Researcher: A phenylalanine on the target meets side chains from two helices of our starting minibinder. The target is the SMC-Scp complex subunit ScpB from a Bacillota bacterium.

Target sequence: MTAENPEIELAQIELSPEEIGLIEAMLFINGEPVATDEIAELTQYSAQFIDQQLTLLAKQREDRNEYGCNFFPVASGWQMVSKKEYTRILQEHFKTLNKPRKLSPTTLETLAIIASKQPISRPEIEMIRGVSADYGVNQLLLLGLIEETGKKPGSRANLYVTTKEFLVHFGLSSLKDLPKDKLPTRKGE

Starting binder: MSILKFLKRFLIQLFAIAVINGRRRFSTENIKDFLDDFFGDEFAEYFGFDEEDEELVLELLEEFRRR

Co-folded model of the target and the binder:
Amino acid sequence: MTAENPEIELAQIELSPEEIGLIEAMLFINGEPVATDEIAELTQYSAQFIDQQLTLLAKQREDRNEYGCNFFPVASGWQMVSKKEYTRILQEHFKTLNKPRKLSPTTLETLAIIASKQPISRPEIEMIRGVSADYGVNQLLLLGLIEETGKKPGSRANLYVTTKEFLVHFGLSSLKDLPKDKLPTRKGE
Amino acid sequence: MSILKFLKRFLIQLFAIAVINGRRRFSTENIKDFLDDFFGDEFAEYFGFDEEDEELVLELLEEFRRR
């Protein structure tokens, strides 16, 4: 047996990927610490379970460089923070920590493309923009403004659509209220 | 029209609809500032908001109010 001991195996991550994503989004959007009791209410788990699970997640992510952010305990709650090894570099380079949590213009551009052409794949978004859409798509997913709705026929590329949260964010009554204009064919600039 | 110009007009339409449906207060004195506040501080600069766009906002708000 290569596992450490039975108690460690039983202390595995039991939160679903969807539940973990919800907690990450909650902490990211809020920006200030969220009480463990509030997270517990949202997820229908005990506060003790949430603390245990987020502590374990934070430990697992601590050494993984593909995570630029991590869960951080603050008083009786949790916050999403950039990992220390990245915080200093980013603070000096972008000076972005004082800006409000509104969409960047490039992320807003990506959102407008999705809203006008949905369902649409990431390669299709990139074709229209002429640059990578990775950051914008990931931010919009994290904020809950878009979601995956399946795969493009004959491809492994996910298709994206706007969400009910998108409607709430922009004060729309329904998707039928979106502008009906079609995105023009790209011409050489 | 260019892709960026189309997206600007799409976003302007989205703004106008959101204002009417959301019952958001709106003043015509500082349309550019309202758009920057609604979408983000750099919206007007990035998309190249001009007087033609300002007239479009006013037209759309008047049109949608009648619905």

How does the binder sit?

Modeller: That residue is the target's Phe170, touched by the binder's Leu14, Phe38 and Phe39. The binder's first helix runs from the target's Leu108 and Ala112 to the stretch between Leu172 and Pro184, while its third helix lies by the target's Pro105 and Glu109. All structures and outcomes here come from computation, and none from measurement.

Researcher: What does Leu14→Ile do in the first helix?

Modeller: It is predicted to be advantageous. Ile14 keeps the contact with the target's Phe170 and trades Leu172 for Leu178. Isoleucine is just as greasy as leucine but branches nearer the backbone, a shape that may suit this hydrophobic patch better. This becomes the working design.

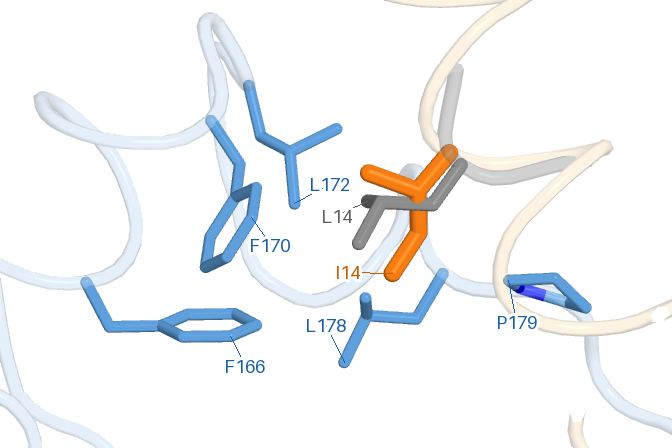
Leu14→Ile near the target's Phe170, Leu172 and Leu178, with the old side chain gray, the new one orange and target residues blue. Only one of the repeated predictions is pictured each time, with dashes for its possible hydrogen bonds; a bond that most other predictions lack is treated as absent in the text.

Researcher: And Leu11→Tyr/Arg23→Lys?

Modeller: That design underperforms in silico. Like leucine, Tyr11 rests on the target's Leu108 and Ala112, and it adds hydrogen bonds to their backbone and a contact with Phe170. Lys23, in a loop, still touches the target's Gly171. However, the binder's Leu7 loses Ala112 and Ile113, so the ring may be displacing a neighbour.

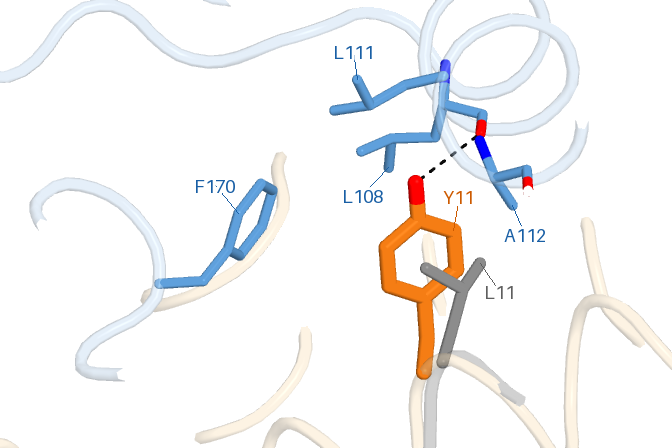
Leu11→Tyr beside the target's Leu108, Ala112 and Phe170.

Researcher: What about Leu7→Pro/Arg65→Gln?

Modeller: The pair is predicted to be tolerated. Leu7 touches the target's Glu109, Ala112, Ile113 and Leu183, whereas proline keeps only Glu109. The binder shifts, its Ser2 hydrogen-bonds to Glu109, and Gln65 in the fourth helix reaches the target's Val74. These new contacts may offset the losses. The working design is unchanged.

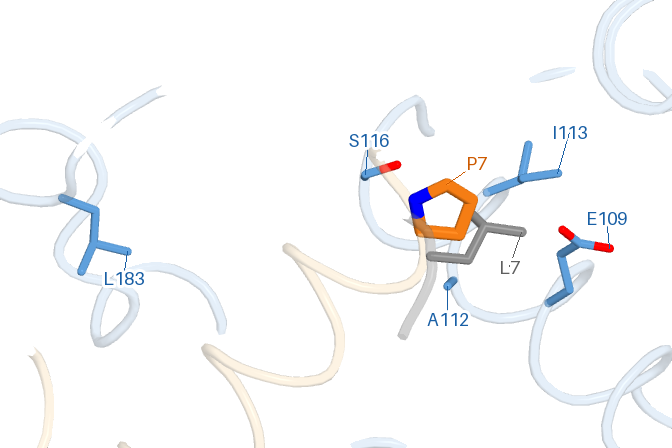
Leu7→Pro near the target's Glu109, Ala112, Ile113 and Leu183.

Researcher: How does Leu11→Tyr fare alone?

Modeller: It gives a predicted loss. The tyrosine again adds backbone hydrogen bonds and reaches the target's Phe170, while the binder's Leu7 comes away from Ala112, Ile113 and Leu183. Lys23 is therefore not needed for the setback. In this setting, the larger side chain seems to cost more nearby than it earns.

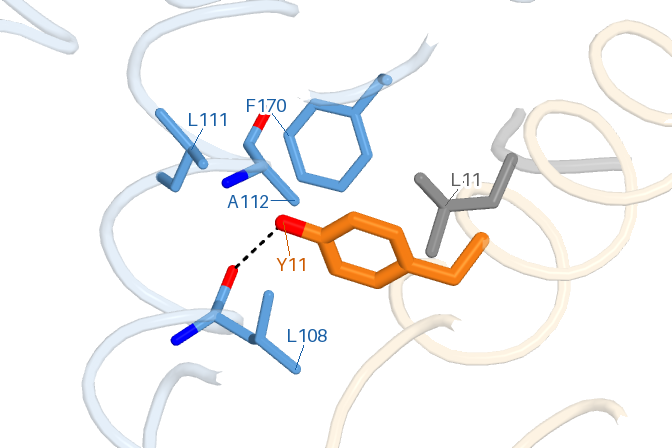
Leu11→Tyr with the target's Leu108, Leu111, Ala112 and Phe170.

Researcher: And Ile14→Leu/Ile20→Val/Phe49→Tyr?

Modeller: The modelled interface deteriorates. Leu14 touches the target's Phe170, Leu172 and Pro179 but gives up Leu178, and the binder's Asp37 loses a salt bridge to Lys102. Positions 20 and 49 have no lasting target contact before or after. The result fits a preference for Ile14, though the other substitutions could contribute.

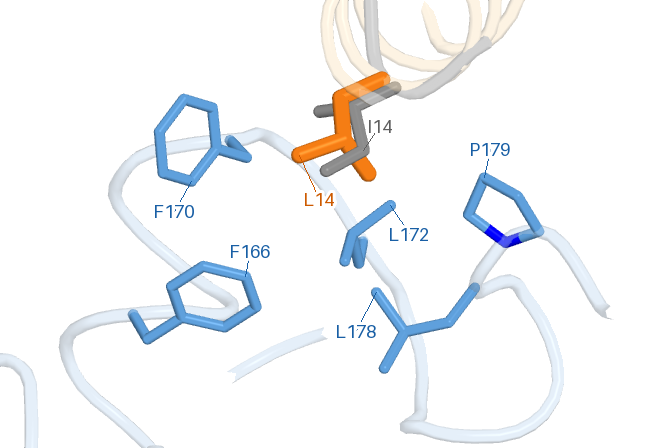
Ile14→Leu among the target's Phe170, Leu172, Leu178 and Pro179.

Researcher: What happens with Ile17→His/Tyr46→Arg?

Modeller: Together they are predicted to be damaging. His17, in the first helix, gains a hydrogen bond to the backbone of the target's Asp177 but leaves Leu172. In the third helix, Arg46 replaces tyrosine's hydrogen bond to the target's Glu109 with a salt bridge, loses Thr106, and comes close to Arg129. Lost packing and repulsion between the arginines are both plausible causes.

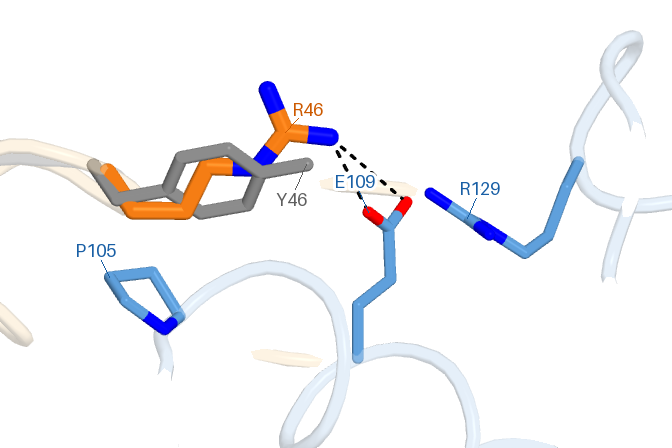
Tyr46→Arg near the target's Pro105, Glu109 and Arg129.

Researcher: What about Phe6→Trp/Leu7→Val/Ile17→Arg, all in the first helix?

Modeller: This outperforms the working design in silico and replaces it. Trp6 retains phenylalanine's contacts with the target's Lys182, Leu183 and Pro184, trades Asp181 for Ser116, and hydrogen-bonds to the Lys182 backbone, which phenylalanine's ring cannot do. The smaller Val7 keeps Glu109 and Ala112. Arg17 lies against Leu172 and Asp177 as isoleucine does, adding a salt bridge to Asp177. Meanwhile the binder's Leu11 loosens from Leu108 and Ala112. No single substitution can take the credit.

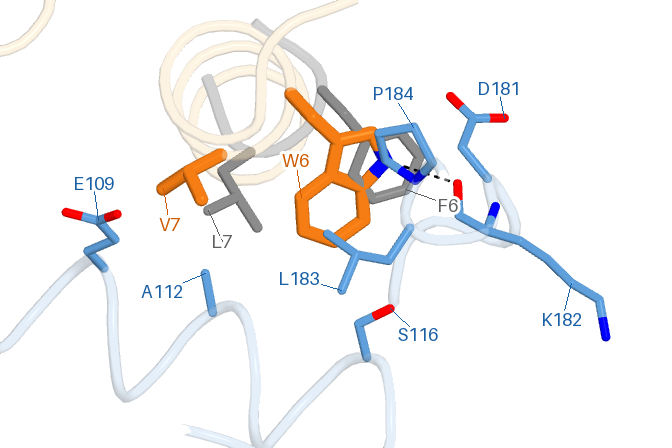
Phe6→Trp/Leu7→Val near the target's Glu109, Ala112, Ser116 and Asp181 through Pro184.

Researcher: And Tyr46→Phe/Phe47→Leu in the third helix?

Modeller: The result is a predicted loss. Phe46 still covers the target's Pro105 and Thr106, but without a hydroxyl it cannot hydrogen-bond to Glu109. Leu47 loses the aromatic ring's contact with Pro105. Either change could loosen this helix's hold.

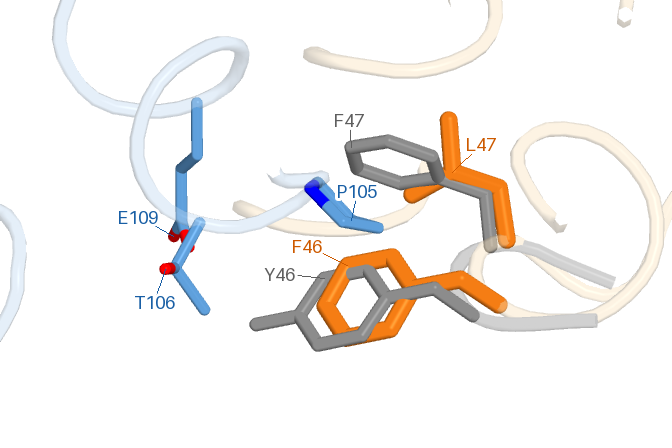
Tyr46→Phe/Phe47→Leu beside the target's Pro105, Thr106 and Glu109.

Researcher: How does Leu4→Val/Phe38→Gly/Tyr46→Trp do?

Modeller: The modelled interface deteriorates sharply. Gly38, in the second helix, loses phenylalanine's contact with the target's Phe170 and its backbone hydrogen bond to Lys102. Trp46 keeps Pro105 but neither Thr106 nor the bond to Glu109. Position 4 only grazes Glu109 either way. The binder shifts, perhaps because two supports weaken at once, and glycine also tends to destabilize helices.

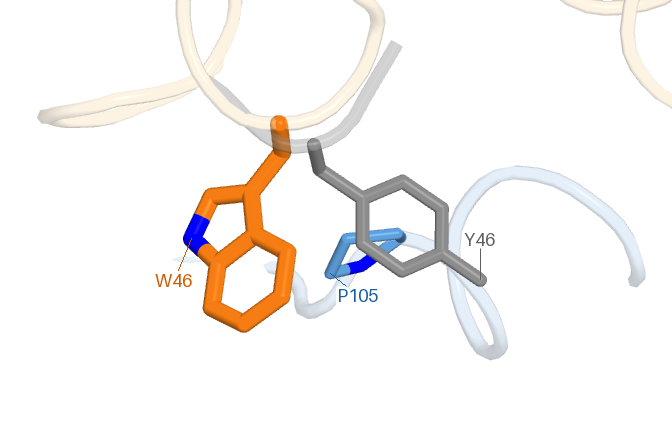
Tyr46→Trp beside the target's Pro105.

Researcher: And Arg17→Met/Ala18→Arg/Tyr46→Met?

Modeller: A large predicted loss follows. Met17 cannot form the salt bridge and only brushes the target's Leu172 and Asp177. Arg18 touches Gly171 as alanine does. Met46 keeps Pro105 but loses Thr106 and the Glu109 hydrogen bond, and the binder shifts. Removing polar partners for two target carboxylates may explain it, though their shares cannot be separated.

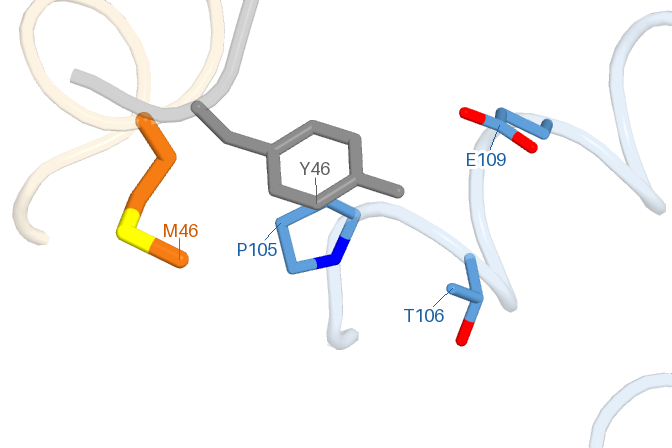
Tyr46→Met near the target's Pro105, Thr106 and Glu109.

Researcher: What about Leu11→Tyr/Arg67→Glu?

Modeller: The modelled interface improves, and this becomes the working design. Leu11 by now hardly reaches the target's Leu108 and Ala112. Tyr11 presses on both, hydrogen-bonds to their backbone and touches Phe170, the same contacts it makes in the designs that underperform. Its surroundings differ, though, and Val7 may leave room that Leu7 does not. Position 67, at the binder's end, has no lasting target contact, but an indirect effect of its charge reversal cannot be excluded.

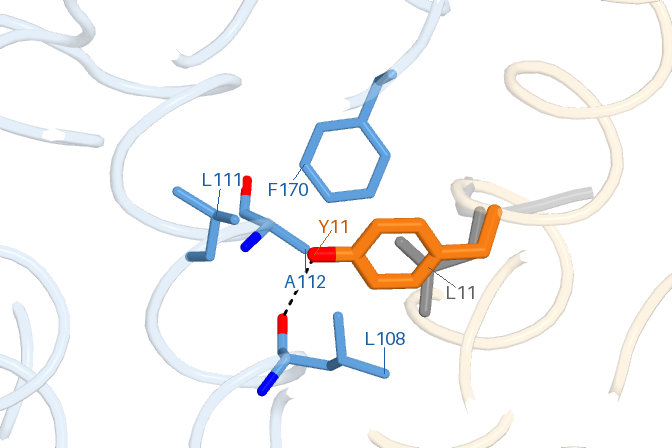
Leu11→Tyr against the target's Leu108, Ala112 and Phe170.

Researcher: And Ile3→Leu, at the start of the first helix?

Modeller: It is predicted to be tolerated. Isoleucine only skims the target's Ile128, Leu183 and Pro184, while leucine rests on Ile113. One hydrophobic contact seems about as useful as another at this edge, and Ile3 stays.

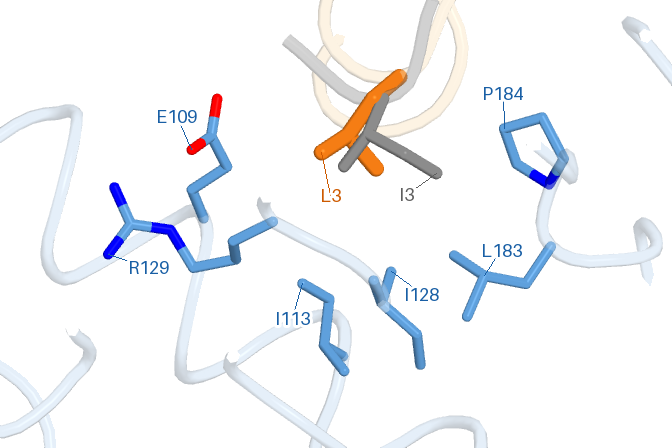
Ile3→Leu near the target's Ile113, Ile128, Leu183 and Pro184.

Researcher: What does Arg23→Lys do alone?

Modeller: The predicted effect is neutral. Lysine keeps the positive charge and the contact with the target's Gly171 but loses Phe72, which suggests that contact matters little. The working design keeps arginine.

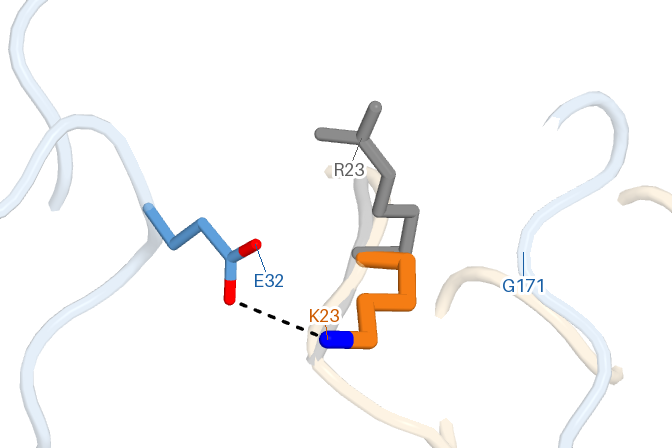
Arg23→Lys near the target's Glu32 and Gly171.

Researcher: And Asp33→Glu, in the second helix?

Modeller: It performs about the same in silico and is not kept. Neither side chain settles against the target, so lengthening it while preserving the charge has little to act on.

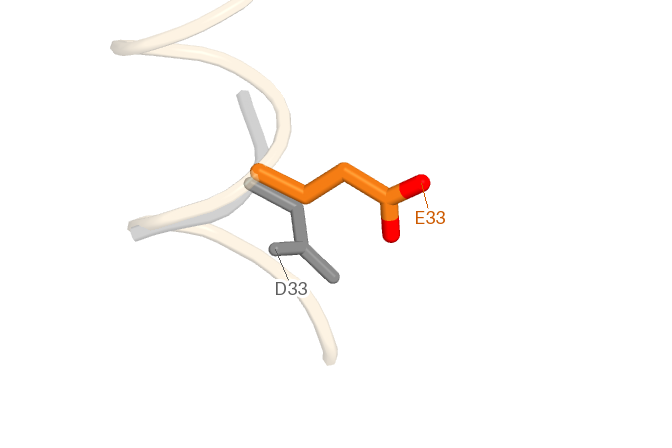
Asp33→Glu, with no target residue close enough to draw.

Researcher: What about Arg23→Lys/Asp33→Glu/Leu56→Arg?

Modeller: There is no clear predicted gain or loss. Lys23 again keeps the target's Gly171 and drops Phe72. Positions 33 and 56, the latter in the fourth helix, stay clear of the target, which may be why even a new charge passes unnoticed. None is carried forward.

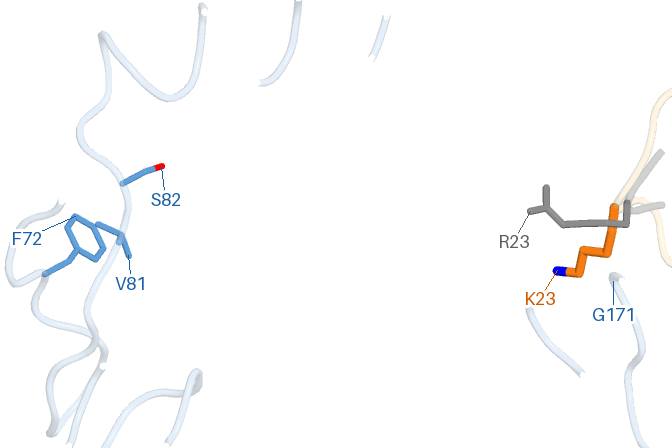
Arg23→Lys near the target's Phe72, Val81, Ser82 and Gly171.

Researcher: And Leu4→Lys/Asp33→Glu?

Modeller: The modelled interface holds level, so the working design stands. Lysine could in principle pair with the target's Glu109, but like leucine it only grazes that residue and forms no salt bridge. Glu33 remains out of contact.

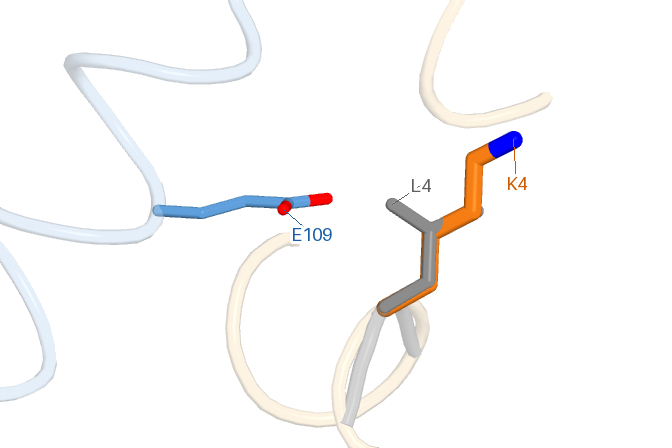
Leu4→Lys beside the target's Glu109.

Researcher: How does Arg23→Lys/Glu29→Asp/Phe49→Leu fare?

Modeller: These loop substitutions are predicted to be tolerated, with no gain to carry forward. Lys23 retains only the target's Gly171, and positions 29 and 49 have no lasting target contact in either form.

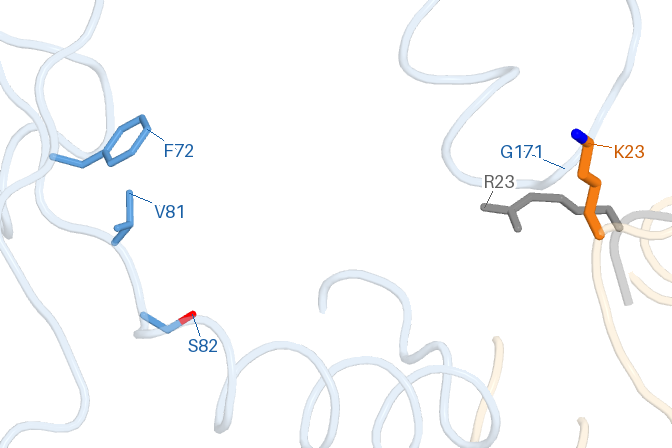
Arg23→Lys with the target's Phe72 and Gly171 nearby.

Researcher: Which design comes out best overall?

Modeller: The one carrying Phe6→Trp/Leu7→Val/Leu11→Tyr/Leu14→Ile/Ile17→Arg/Arg67→Glu. It far outperforms the start in silico, with a confidently predicted interface.

Final binder: MSILKWVKRFYIQIFARAVINGRRRFSTENIKDFLDDFFGDEFAEYFGFDEEDEELVLELLEEFRRE

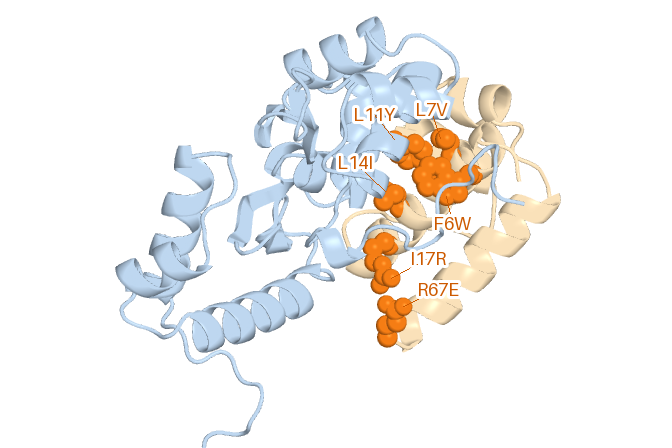
The final complex, with the target pale blue, the binder pale orange and side chains that differ from the start as orange spheres.

Researcher: So what does this target want from a binder?

Modeller: The predictions favor a first helix that combines hydrophobic packing with hydrogen bonds to the target's backbone. That means Trp6 against the target's Asp181 to Pro184, Phe10 on Ala112 and Pro179, and Ile14 on Phe170. Tyr11 bonds to the Leu108 and Ala112 backbone, but is favored only in the design that also has Trp6, the smaller Val7, Arg17 and Glu67.

The target's carboxylates get polar partners: Gln13 for Asp181, Asn21 for Asp177, and Tyr46 for Glu109. Arg17 also lies against Asp177, though its salt bridge is not evident in the final model. The binder's Phe38 and Phe39 cover Phe170, and Phe47 joins Tyr46 on Pro105.

The predictions argue against Tyr11 alongside Leu7, and against stripping the rings from positions 38 and 47 or replacing Tyr46, although those changes are only seen in combinations. Substitutions at the fringe, such as at positions 3, 23 and 33, leave predicted binding about where it is.